# Designing a minibinder against a DUF6898 protein

The binder covers a patch of β-sheet on a DUF6898 domain-containing protein from Pseudomonadota. This surface offers a strand for backbone pairing and several hydrophobic side chains, with acidic residues beside them.

Target sequence: MASTPQDVIIEFITIGNAVKVTAVCTVTGREVSIVGDPKASKKELENLAVRKLAYVLQKDAEKNAPSGGKGILA

Starting minibinder, 76 residues: HPPPGVYIERTIYFKGFVVNPNDRREVERFLREHLRLLRGMRLLSIERMYFRDGEFHVEAIAVRDGEFYRPTIIIN

Structure prediction before any mutation:
């Protein structure tokens, strides 16, 4: 599991029979969304959005990590 | 005073942030800046501030792109 982002914003928007949950990393501005069941608990929906954000942030960090790119210019 | 009309409801959590809940000016500055930068919302007024379940709640009025919002902001 990727490291959990620390300073985040979670926004809930109800759209018809669904809820859009957006997690924003306030340091990088990276933003992700999930669509969930409005009957699910807000904690569960928050956790899903935060986990997706953490995954995306980890993937971004892996692309920029020089140790994985040994043997190429850097 | 916010105008009469339809307000769009939002629930916004600020996780990992610390503000002094006894300093209304600090809360207002924090919300004005962060709502603008992160959600594009201009804070018009803070209507209520209170604790519920150990979390700091702020009910506010804001505007974005000519639409009025009534966000409930939870800071913890």

All structures are predicted, and every effect on binding is a judgment computed from the modelled interface, not a measurement.

Residues belong to the binder unless marked as the target's. At the start, T11, Y13 and K15 in the binder's first strand form backbone hydrogen bonds with target F12, I10 and V8, respectively. In the first helix, L38 rests on target I9 and T26, and R39 forms salt bridges with target E11 and E31. Each trial modifies the best design so far, called the parent.

## Trial 1: I to Q at position 12, R to D at 39, M to Q at 41

By the model's reckoning, this variant is a far weaker binder than the parent, and it is dropped. In the parent, I12 lies against target E11, loop residue M41 grazes it, and R39 pairs with target E11 and E31. The variant cannot be placed reliably, so its contacts are unknown. Repulsion between D39 and the two glutamates is a plausible cause, though untested alone.

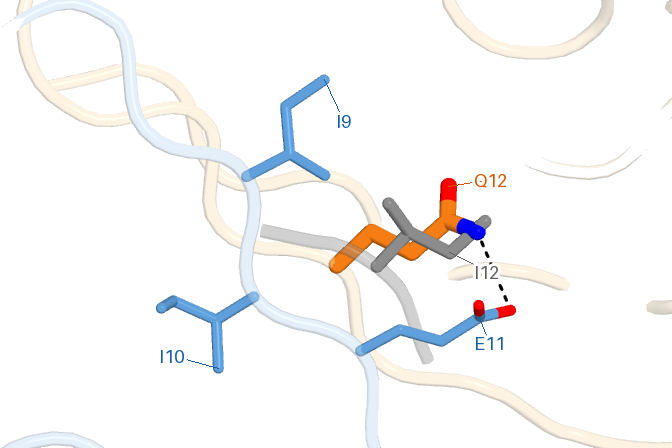
I to Q at position 12 beside target I9, I10 and E11, with the old side chain gray, the new one orange and target residues blue. In every panel, a dashed line is a polar contact in that particular model; the text counts only contacts that most of the models share.

## Trial 2: R to E at position 52

The E52 variant probably binds about as strongly as the parent, according to the prediction. Neither side chain at this second-strand position holds a target contact, which may explain why charge reversal matters little. The parent stays.

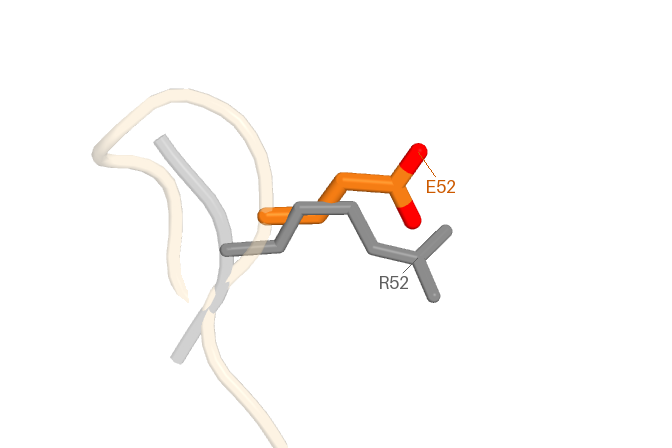
R to E at position 52, with no target residue near enough to draw.

## Trial 3: P to Y at position 2, R to S at 10, P to I at 71

The predicted effect of this change is a far tighter hold on the target, and the variant becomes the parent. In the first strand, R10 lies against target E11 and I13 and forms a salt bridge with the glutamate. S10 instead hydrogen-bonds to the backbone of target F12, while R39 gains contact with target V24. Positions 2 and 71 have no lasting target contact before or after. A small residue may fit better beside the paired strands, but the trial does not isolate S10.

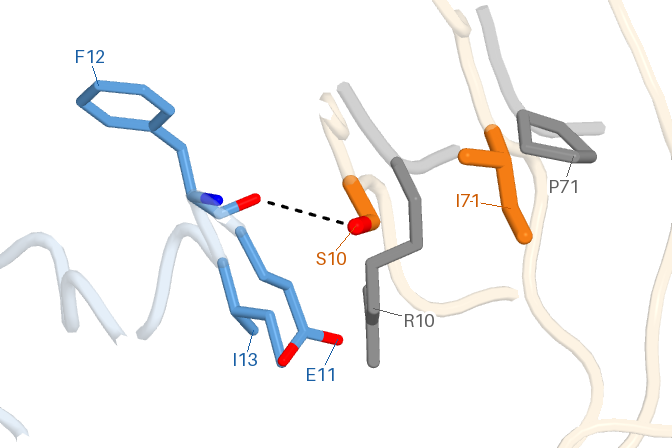
R to S at position 10 and P to I at 71, with target E11, F12 and I13.

## Trial 4: E to D at position 9, Y to F at 13, F to Y at 17

Benchmarked against the parent, this variant ranks lower for predicted binding and is set aside. D9 gains a backbone hydrogen bond with target T14, F13 adds contacts with target F12 and K42, and S10 settles against target I13. However, loop residue F17 rests on target D7 and T26, whereas Y17 only brushes target I9 and T26. That loss may outweigh the gains.

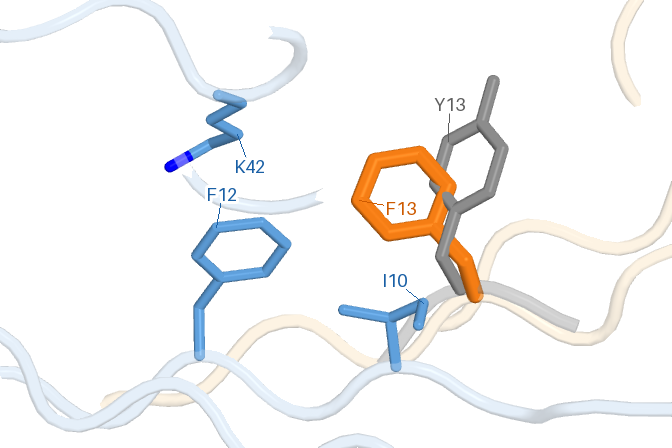
Y to F at position 13, with target I10, F12 and K42.

## Trial 5: I to P at position 71

The model rates the P71 variant a stronger binder than the parent, so the restored proline is carried forward alongside Y2 and S10. Neither residue at this fourth-strand position engages the target, and F17 loses its contact with target D7. The contacts do not explain the improvement.

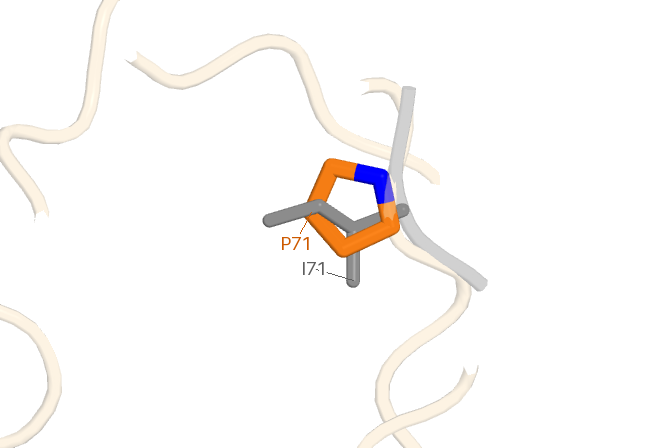
I to P at position 71, with no target residue in drawing range.

## Trial 6: R to E at position 52

On the current parent, the E52 variant is expected to bind about as strongly, and it is not kept. Position 52 again has no stable target contact. Y13 picks up target K42 without evident benefit.

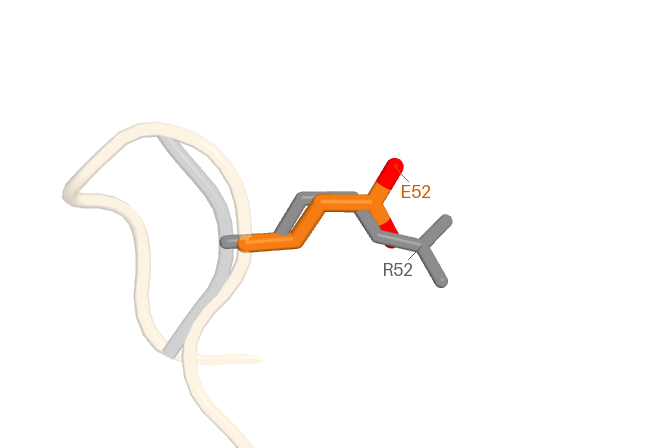
R to E at position 52, with no target residue close enough to show.

## Trial 7: E to P at position 9

With P9, the modelled hold on the target is neither tighter nor looser, and the parent stays. E9, in the first strand, only skims target F12, I13 and T14. Proline gives up those contacts, which suggests they contribute little, and Y13 again reaches target K42.

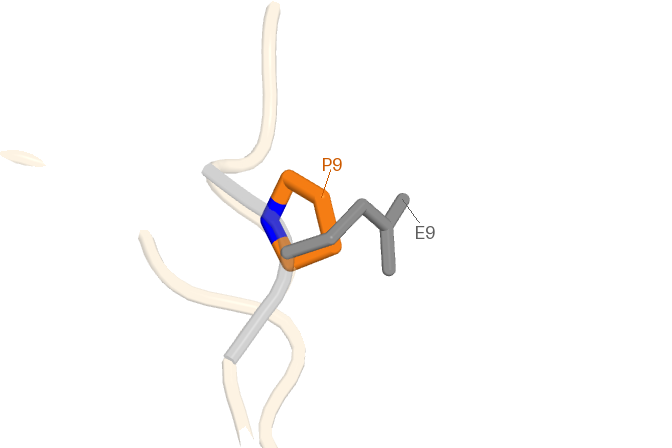
E to P at position 9, with no target residue near enough to draw.

## Trial 8: E to R at position 9, S to T at 10, F to L at 14

Against the parent, this variant ranks far lower for predicted binding and is discarded. R9 remains peripheral, and T10 presses on target E11 and I13, where S10 only grazes target F12 and I13. L14 retains the contact F14 makes with target I9. Leucine may cover that hydrophobic side chain less well than a phenyl ring, or T10 may crowd the strand, but the contacts do not settle it.

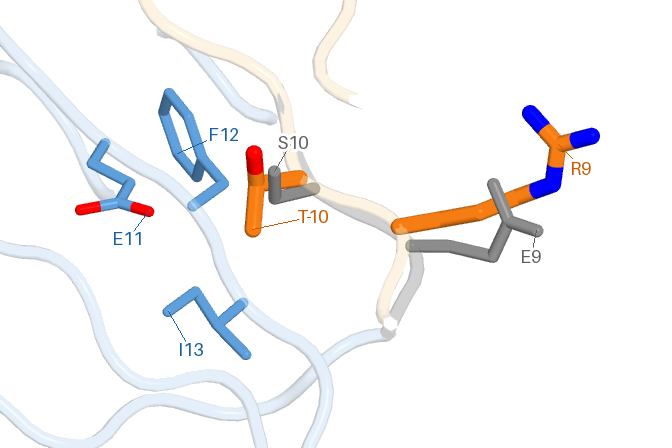
S to T at position 10 and E to R at 9, with target E11, F12 and I13.

## Trial 9: E to D at position 9, F to W at 14, L to R at 38

By the model's reckoning, this variant is a much weaker binder, so the parent stands. D9 stays marginal and W14 still meets target I9. R38 keeps leucine's contacts with target I9 and T26, reaches target G29 and hydrogen-bonds to the backbone of target T26. Meanwhile, F17 loses target T26. Extra bulk and charge around target I9 may disturb a patch better suited to phenylalanine and leucine.

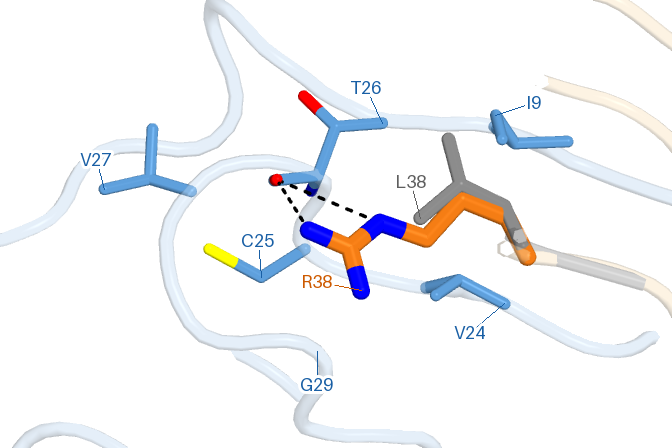
L to R at position 38, with target I9, V24, C25, T26, V27 and G29.

## Trial 10: E to R at position 47

The R47 variant is predicted to bind about as strongly as the parent and is not adopted. This second-strand position has no persistent target contact with either charge, which probably explains the tolerance.

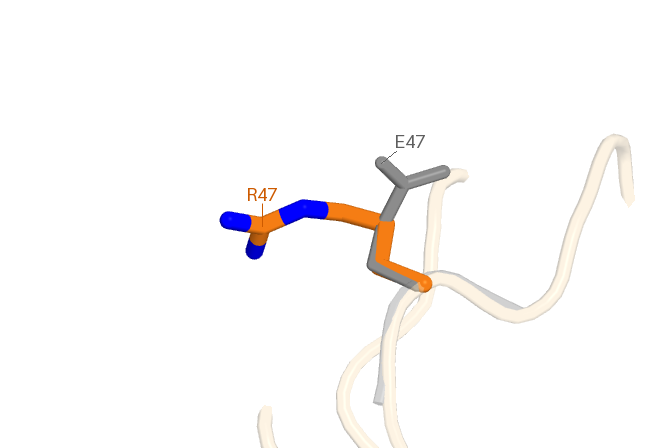
E to R at position 47, with no target residue in drawing range.

## Trial 11: T to V at position 11

The change to V11 leaves the computed hold about the same, and the parent stays. Both residues bond to the backbone of target F12 and lie against that residue. Valine resembles threonine in shape, so the hydroxyl appears dispensable.

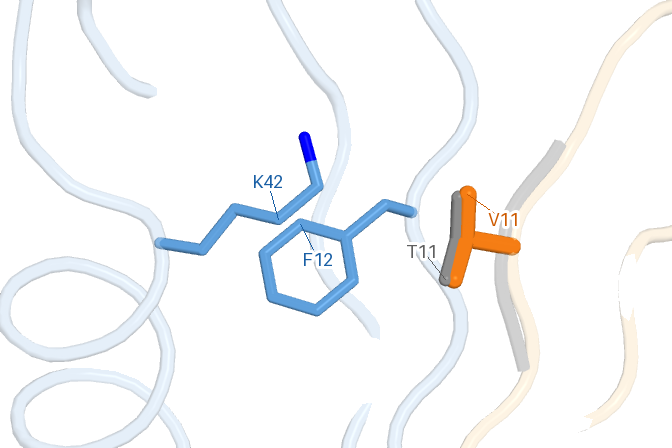
T to V at position 11, with target F12 and K42.

## Trial 12: T to M at position 11, F to I at 14, G to I at 16

Compared with the parent, this variant ranks far lower for modelled binding and is dropped. M11 keeps target F12 and adds target K42, I14 still meets target I9, and loop residue I16, like the glycine, only brushes target D7. K15 gains target I10 and R39 gains target T22, but F17 loses target T26. Removing the ring at 14 or the flexibility at 16 could be responsible.

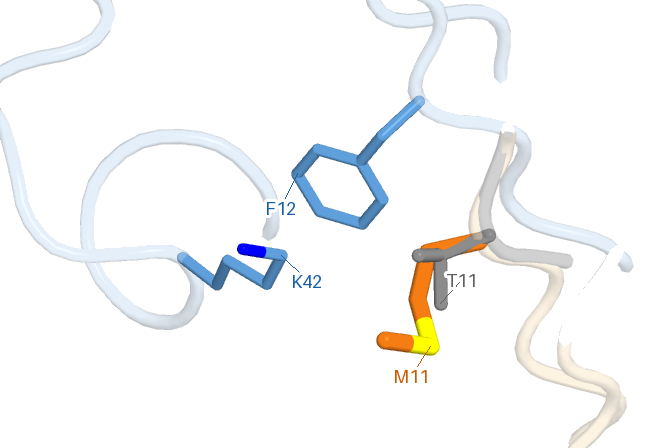
T to M at position 11, with target F12 and K42.

## Trial 13: I to F at position 12, Y to V at 13, K to V at 15

The model judges this variant a weaker binder than the parent, which is retained. Backbone pairing survives, F12 adds target I9, and F17 gains target D7 and I9. However, V13 loses the tyrosine's contact with target F12, and V15 gives up both packing against target V8 and the salt bridge to target E46. The valines are probably too short to replace those interactions.

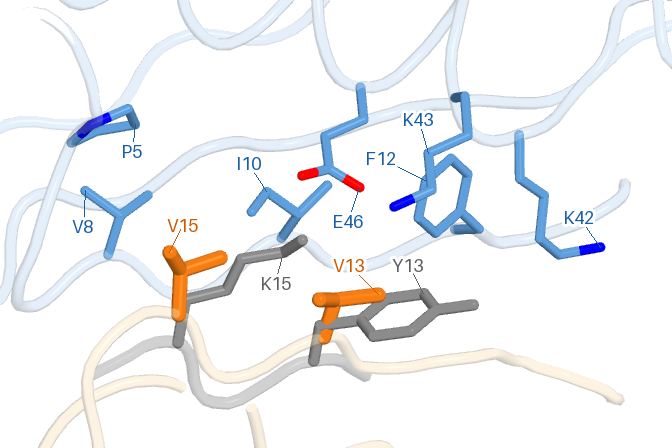
K to V at position 15 and Y to V at 13, with target residues including V8, I10, F12 and E46.

## Trial 14: S to T at position 10, I to M at 12, F to V at 17

This variant is expected to bind less strongly and is not kept. T10 hydrogen-bonds to target E11 and the backbone of target F12, while M12 preserves the contact with target E11. V17 no longer reaches target T26, and Y13 loses its packing against target I10. The new polar contacts may not repay the lost aromatic packing.

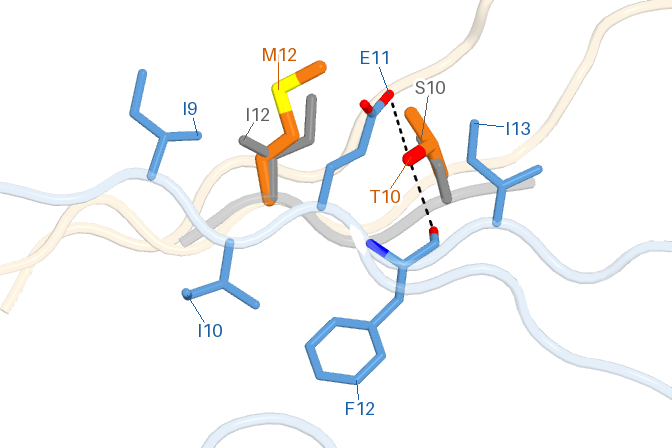
S to T at position 10 and I to M at 12, with target I9 through I13.

## Trial 15: E to D at position 9, S to E at 10, R to K at 64

The predicted effect here is a far looser hold, and the parent stays. In the parent, E9 and S10 touch the target lightly, and R64 in the third strand forms a salt bridge with target E11. No dependable bound arrangement emerges for the variant. E10 may repel target E11, and lysine may be a poorer partner for that glutamate than arginine.

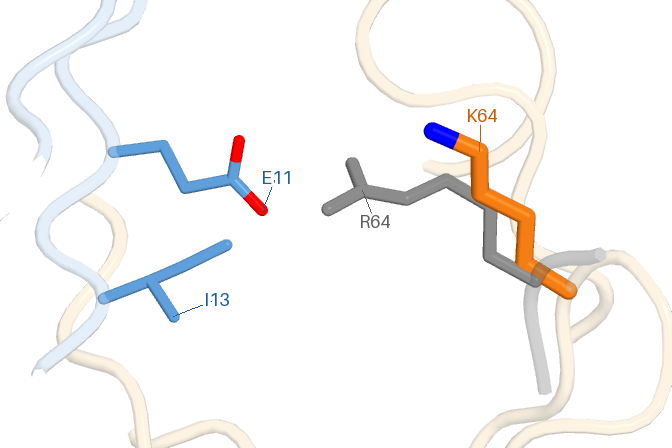
R to K at position 64 near target E11 and I13, with the variant laid onto the parent's pose.

## Trial 16: Y to P at position 2, F to V at 30, H to N at 34

Benchmarked against the parent, this variant ranks higher for predicted binding and replaces it. Loop position 2 and first-helix position 30 stay out of steady contact, while N34, in the same helix, newly grazes target I9. F17 gains target I9, L38 gains target V24, and the Y13 side chain trades target I10 for target K42. The helix may seat better on the hydrophobic patch, though no single substitution can be credited.

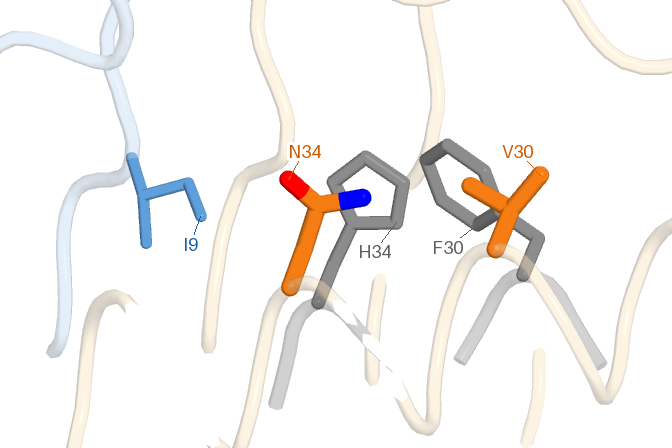
H to N at position 34 and F to V at 30, with target I9.

## Trial 17: S to G at position 10, T to I at 11, N to G at 22

By the model's reckoning, this variant is about as good a binder as the parent, which stays. Like serine, G10 skims target F12 and I13. I11 keeps the backbone bond to target F12 and the contact with target K42, and loop position 22 remains uninvolved. Y13 swaps target K42 for target I10, and Y69 reaches target I13, with no evident net effect.

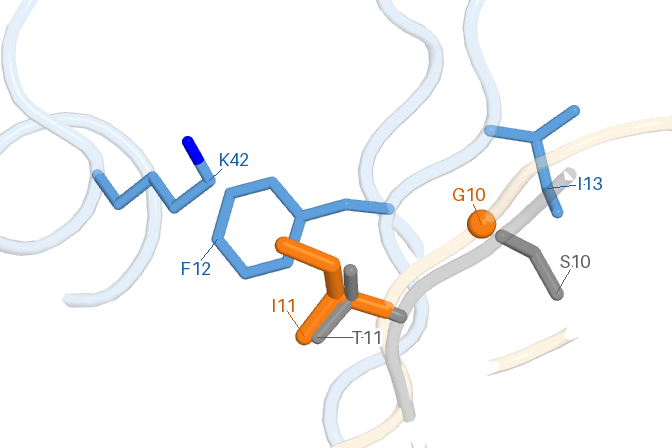
T to I at position 11 and S to G at 10, with target F12, I13 and K42.

## The final design and what the target wants

The best design comes from trial 16 and differs from the start by S10, V30 and N34. It is predicted to bind far more strongly than the starting design, with a confidently modelled interface.

Final sequence: HPPPGVYIESTIYFKGFVVNPNDRREVERVLRENLRLLRGMRLLSIERMYFRDGEFHVEAIAVRDGEFYRPTIIIN

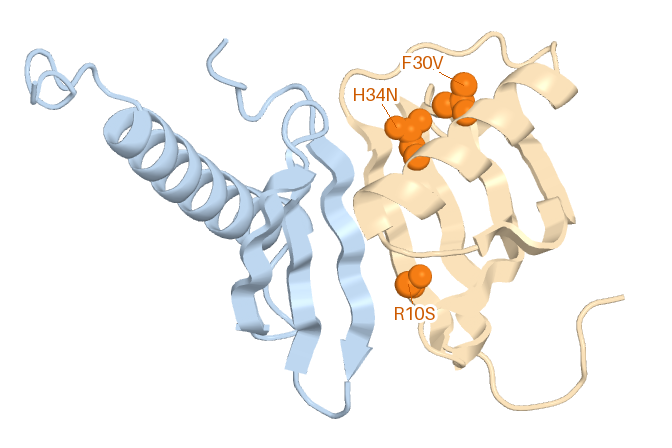
The final complex, with the target pale blue, the binder pale orange and side chains that differ from the start as orange spheres.

The predictions favor a strand whose backbone pairs with target F12, I10 and V8 through positions 11, 13 and 15. Position 11 accepts threonine, valine or isoleucine, and position 10 does best with a small residue such as serine. An aromatic residue at 13 reaches target F12, and lysine at 15 pairs with target E46.

They also favor hydrophobic cover over target I9, V24 and T26, supplied by F14, F17 and L38, and positive charge facing target E11 and E31, supplied by R39 with help from R64 at the former. Every variant replacing F14 or F17 fares worse, although always alongside other substitutions. With the same caveat, the predictions argue against acidic residues at 10 or 39, arginine at 38, and short side chains at 13 and 15. Charge reversals away from the interface, at 47 or 52, bring no predicted benefit.